Mutational analysis of a minibinder against the YcgL domain-containing protein MS1047

The target is the YcgL domain-containing protein MS1047 from Mannheimia succiniciproducens.

Target sequence: MLCAIYKSKKKEGMYLYVAKRDYFDEVPETLKMAFGTPNFVMLFNLLGEKKLVRAENQEVLKHIQEQGFYLQMPPKQESLFEQFKAEQKAKQTKNKTALKVR

Starting binder sequence: GPPPPPEEFFKDPEAAERAFRSAKRELERRGISKKAKKRIFAQLRSLFSKKAQAVFLSLYKSFLQ

Folding the sequences together gives this model.
Amino acid sequence: MLCAIYKSKKKEGMYLYVAKRDYFDEVPETLKMAFGTPNFVMLFNLLGEKKLVRAENQEVLKHIQEQGFYLQMPPKQESLFEQFKAEQKAKQTKNKTALKVR
Amino acid sequence: GPPPPPEEFFKDPEAAERAFRSAKRELERRGISKKAKKRIFAQLRSLFSKKAQAVFLSLYKSFLQ
Repeated sequence: MLCAIYKSKKKEGMYLYVAKRDYFDEVPETLKMAFGTPNFVMLFNLLGEKKLVRAENQEVLKHIQEQGFYLQMPPKQESLFEQFKAEQKAKQTKNKTALKVR
Repeated sequence: GPPPPPEEFFKDPEAAERAFRSAKRELERRGISKKAKKRIFAQLRSLFSKKAQAVFLSLYKSFLQ
């Protein structure tokens, strides 16, 4: 079973998996709006020997079969990095939240 | 005129309500399972600001009944 993998330029770390290339009809419009322009990454064999890095092949397959797509959200480690960057920028005005990061 | 910026859309509680109802209608028309709908709605909700997410929680509870 091949799927087509797309990456979001707008939301770093967000990926969209669909049953066939350029077919997004089964993705809710609001998810497509949030995802932005899909940038094609590759075709991937969900039943092959290679494993996805941040998702389980069988889970992706199941979601595509049940709902027509799989949406991968950014990893939490990247979210902490984004929070750290925002916190550094906020230090220019106030130093209140550094104790609560963890 | 140009469409509203997506960032403003995802901060707007009324847009969240329209998005939830539109997705619910489409997924039900396709016969998508309750479990799959729950997953999709959770992801839709996570795209909105915390203020707009509160509207999703209210609608989500009503949907589950």

All structures and binding outcomes described here are computed rather than measured.

The L47→Y variant is dropped, as it is predicted to bind far worse than the starting design. L47, in binder helix 3, rests against target L31 and A34, whereas the tyrosine variant cannot be placed reliably on the target. A hydroxyl group may be costly to bury in this nonpolar patch.

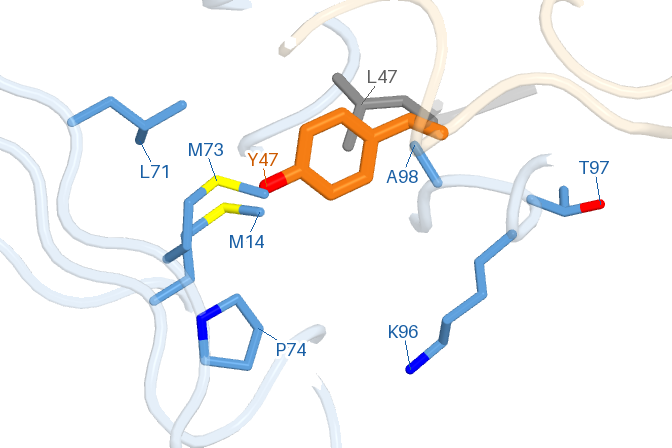
L47→Y with the old binder overlaid on the new pose, showing the old side chain in gray, the new one in orange and target residues including M14, L71 and M73 in blue. Dashes in these pictures mark polar contacts in a single prediction; the discussion ignores those that don't recur across predictions.

The F48→Y variant is expected to bind much less avidly than the starting design and is discarded. F48 lies in a binder loop and touches target T30. With tyrosine there is no dependable pose to inspect, but the added hydroxyl is the only difference, suggesting that polarity is poorly tolerated at the ring's tip.

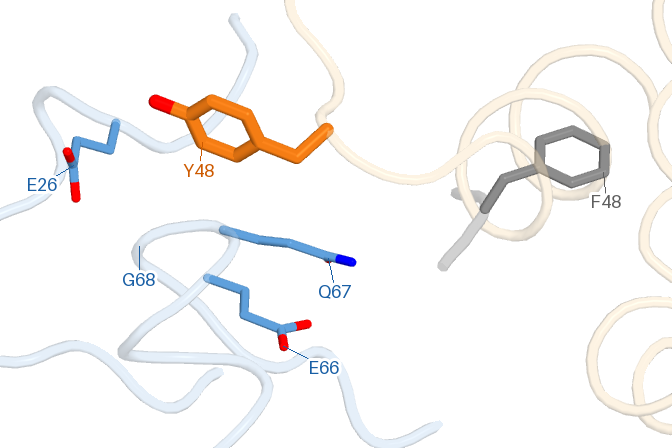
F48→Y with the old binder overlaid on the new pose, alongside target E26, E66, Q67 and G68.

Due to F9→M and R30→N together, the modelled interaction is severely undermined, and the starting design stays. F9 in binder helix 1 lies against target M33, while R30 in helix 2 contacts target E26 and hydrogen-bonds to its backbone. The variant has no well-defined pose. The lost aromatic ring, the shorter reach of asparagine or both could be responsible.

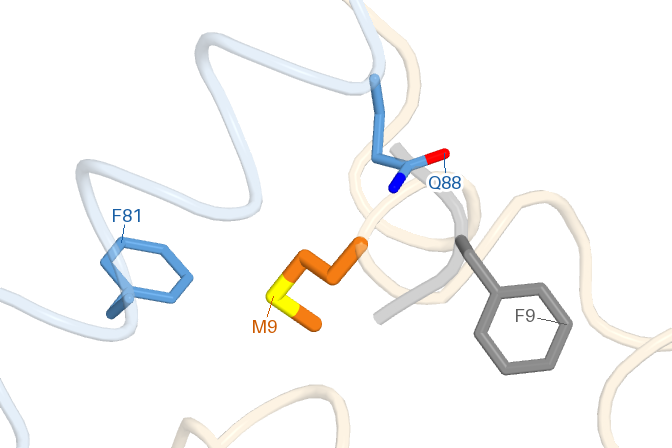
F9→M with the old binder overlaid on the new pose, alongside target F81 and Q88.

A23→T, applied to the starting design, yields a tighter predicted binder, which becomes the best design so far. A23 in binder helix 2 makes no consistent contact, but threonine reaches target P28. Its larger, branched side chain probably fills a small gap beside the proline ring.

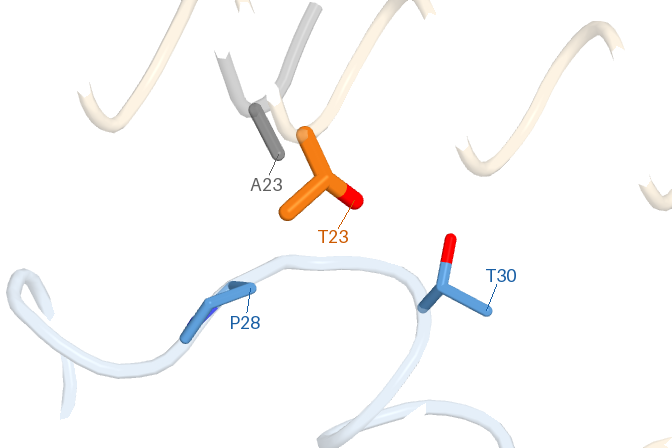
A23→T with target P28 and T30.

The variant with P6→E and K24→R is kept, as it is predicted to bind slightly better. P6 in binder helix 1 only grazes target K10 and M33; glutamate forms a salt bridge with the former and packs against the latter. Position 24 in helix 2 has no persistent target contact with either side chain. The new charge pair is a plausible explanation, although this design does not separate the mutations.

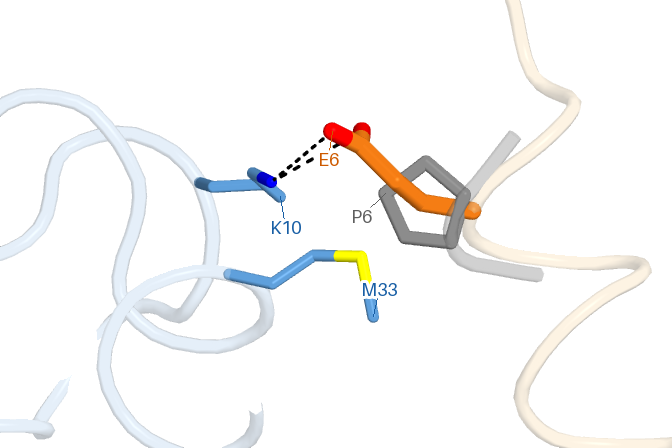
P6→E with target K10 and M33.

The variant with E26→Q and L47→F is predicted to bind about as well as the best design so far and is not adopted. In binder helix 2, the previously unengaged position 26 gains a hydrogen bond to the backbone of target D25. Binder F47 retains the leucine's contacts, here target L31, A34 and M73, and adds K11, M14 and L71. Elsewhere, binder F9 reaches target T30, but binder R39 loses its hydrogen bond to target H63, so gains and losses may cancel. A ring appears to fit at position 47, which points to the hydroxyl as tyrosine's earlier problem.

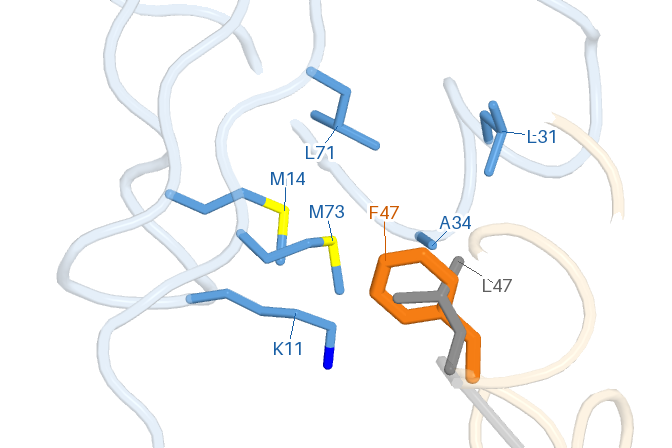
L47→F with target K11, M14, L31, A34, L71 and M73.

Due to E6→I, the predicted interaction is slightly weakened, so E6 is retained. Isoleucine still touches target K10 but cannot pair with its charge, and the contact with target M33 disappears. New packing of binder A42 against target F81 and F84, and of binder Q43 against F81, does not compensate. This single mutation supports a modest contribution from the glutamate.

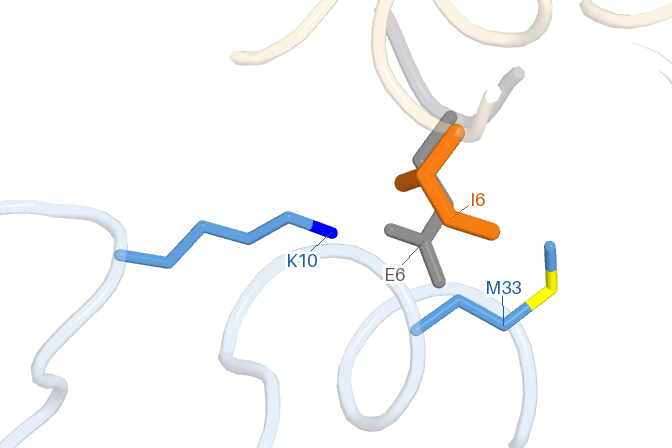
E6→I with the old binder overlaid on the new pose, alongside target K10 and M33.

A36→Q and L44→M, both in binder helix 3, yield predicted binding on a par with the best design so far, and neither is carried forward. A36 merely brushes target Q67, whereas glutamine lies against target E66 and Q67 and hydrogen-bonds to E66. Methionine covers target T30 and L31 as leucine does. Binder I32, K38 and R39 gain contacts with target Q67, Q92 and F81, respectively, while binder A19 loses target T30. The added contacts bring no evident net benefit.

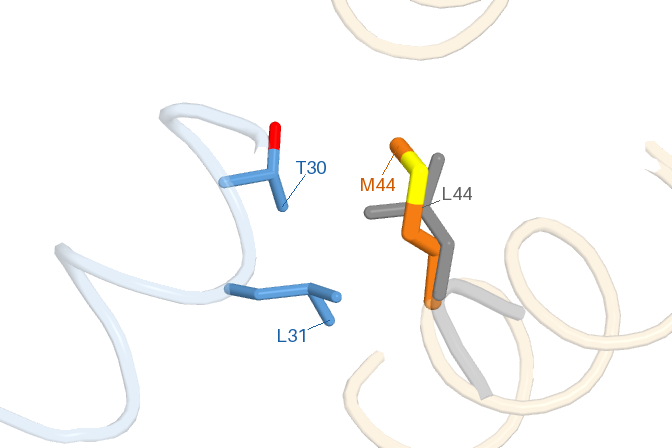
L44→M with the old binder overlaid on the new pose, alongside target T30 and L31.

The variant with A42→L and S46→F is kept, as it is expected to bind better. Both positions are in binder helix 3, and residue 42 has no stable target contact before or after. S46 scarcely reaches target M73, but F46 settles against target M73, L80 and F81, and its backbone hydrogen-bonds to target Q77. Covering this hydrophobic surface plausibly outweighs the lost contact between binder L44 and target T30, though L42 may also contribute.

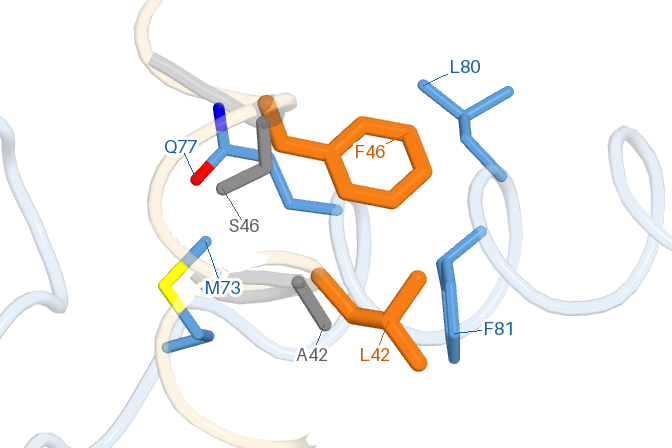
S46→F and A42→L with the old binder overlaid on the new pose, alongside target M73, Q77, L80 and F81.

The L64→A variant is predicted to bind more avidly than the best design so far and replaces it. Neither leucine nor alanine consistently touches the target from this position in binder helix 4. The contacts do not explain the improvement.

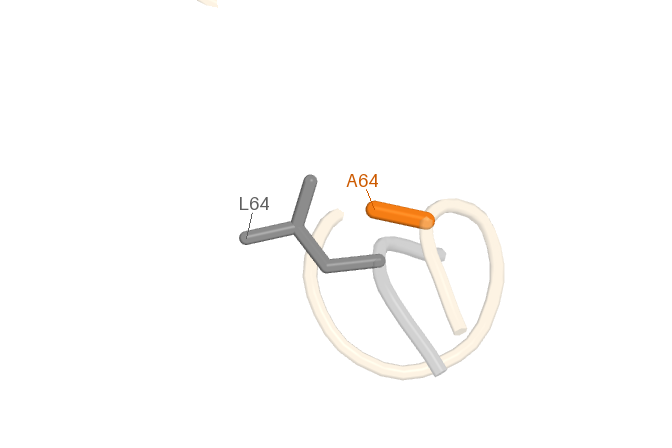
L64→A, with no target residue near enough to be drawn.

Due to R39→N and I40→V in binder helix 3, the computed interaction is undermined, and both are rejected. R39 packs against target H63, hydrogen-bonds to H63 and Q67, and forms a salt bridge with target E66. The shorter, neutral asparagine keeps only the hydrogen bond to H63. I40 spans target Q67 and F69, while valine reaches only F69. Binder E6 also loses its salt bridge to target K10, although binder R45 and L57 pick up target F84. Reduced reach and charge probably matter, but each mutation's share is unknown.

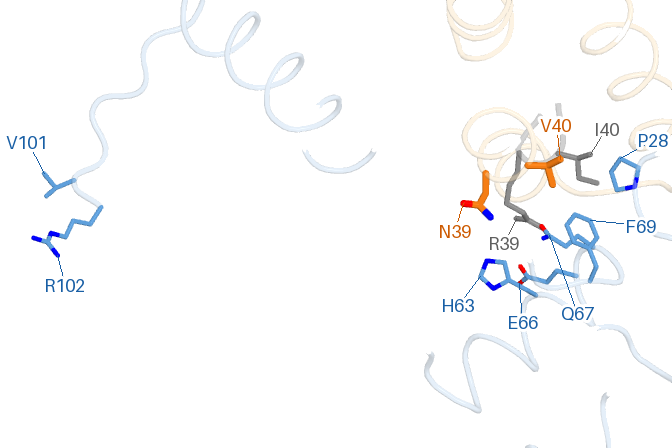
R39→N and I40→V with target residues including H63, E66, Q67 and F69.

I40→H, applied alone, yields a much looser predicted binder, so I40 stays. Histidine keeps target F69 and exchanges Q67 for P28 and L31. Binder R30 loses its salt bridge to target E26 and its hydrogen bond to the backbone of target Q67, and binder R39 loses its hydrogen bond to target H63. New contacts from binder E26, I32 and S33 do not offset this. A polar ring may sit badly among these hydrophobic residues and disturb the nearby arginines.

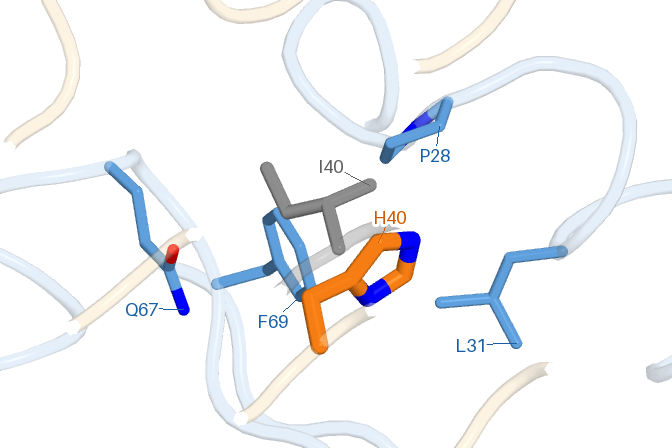
I40→H with target P28, L31, Q67 and F69.

The F46→L variant shows no clear gain or loss in predicted binding, and F46 remains. Leucine preserves the phenylalanine's current contacts with target M73 and F81, adding packing and a backbone hydrogen bond to target Q77. Binder L42 also meets target K85, and binder R45 and L57 meet target F84. Hydrophobic bulk seems sufficient at position 46, with no need for a ring.

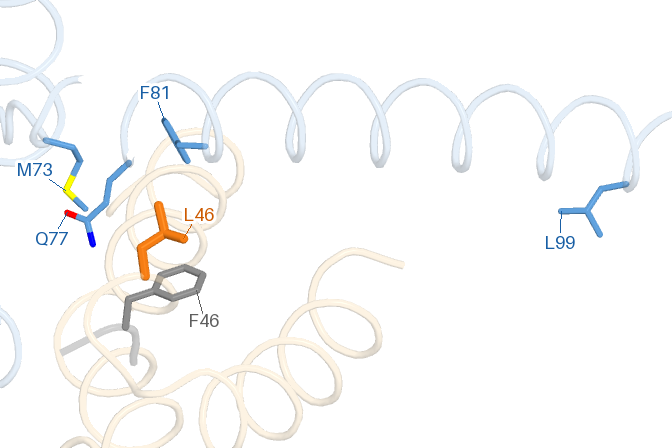
F46→L with target M73, Q77, F81 and L99.

The variant with K38→W and F46→E is expected to bind slightly less avidly than the best design so far and is set aside. Position 38 in binder helix 3 makes no lasting target contact in either form. Glutamate at 46 gives up target F81 and only skims M73 and L80, as might be expected of a charge facing a hydrophobic patch. Binder L44 shifts from target L31 to T30, and binder R39 loses its hydrogen bond to target H63. Binder K50 gains a contact with target Q83 and a salt bridge with target E87, perhaps softening a loss that cannot be assigned to either mutation alone.

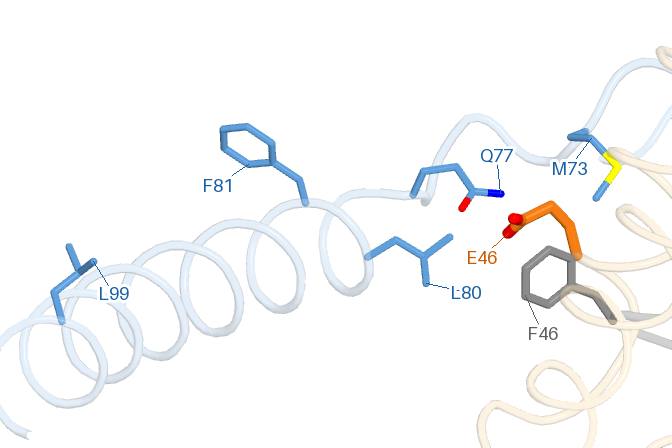
F46→E with target residues including M73, Q77, L80 and F81.

The best design overall carries P6→E, A23→T, K24→R, A42→L, S46→F and L64→A. It is predicted to bind far better than the starting design, with a confidently modelled interface.

Final binder sequence: GPPPPEEEFFKDPEAAERAFRSTRRELERRGISKKAKKRIFLQLRFLFSKKAQAVFLSLYKSFAQ

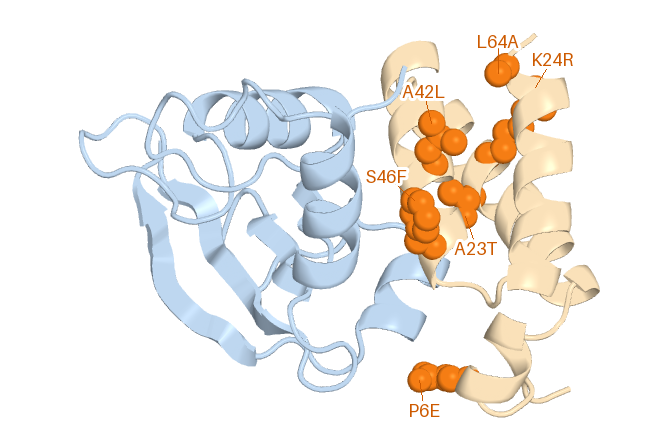
The whole final complex, with the target in pale blue, the binder in pale orange and the side chains that differ from the start as orange spheres.

The predictions favor a binder that covers this target's nonpolar surface. Binder F9, F10, A19, L44, L47 and F48 cover the target helix bearing T30, L31, M33 and A34, and threonine at 23 extends that coverage to target P28. Isoleucine is favored at 40, against target Q67 and F69, as is phenylalanine or leucine at 46, against target M73 and F81. Around this core, the favored design has long polar side chains: binder R30 engages target E26 and Q67, R39 engages target H63, E66 and Q67, Q43 bonds to the backbone of target L71, and E6 adds a small benefit at target K10. Alanine is preferred over leucine at binder position 64 for reasons that remain unclear.

The predictions argue most strongly against tyrosine at binder positions 47 and 48, histidine at 40, and the combination of F9→M with R30→N. They also disfavor shortening R39 and I40 together and, more tentatively, placing a negative charge at 46. Extra contacts alone do not reliably help, particularly when the arginines lose their partners in exchange.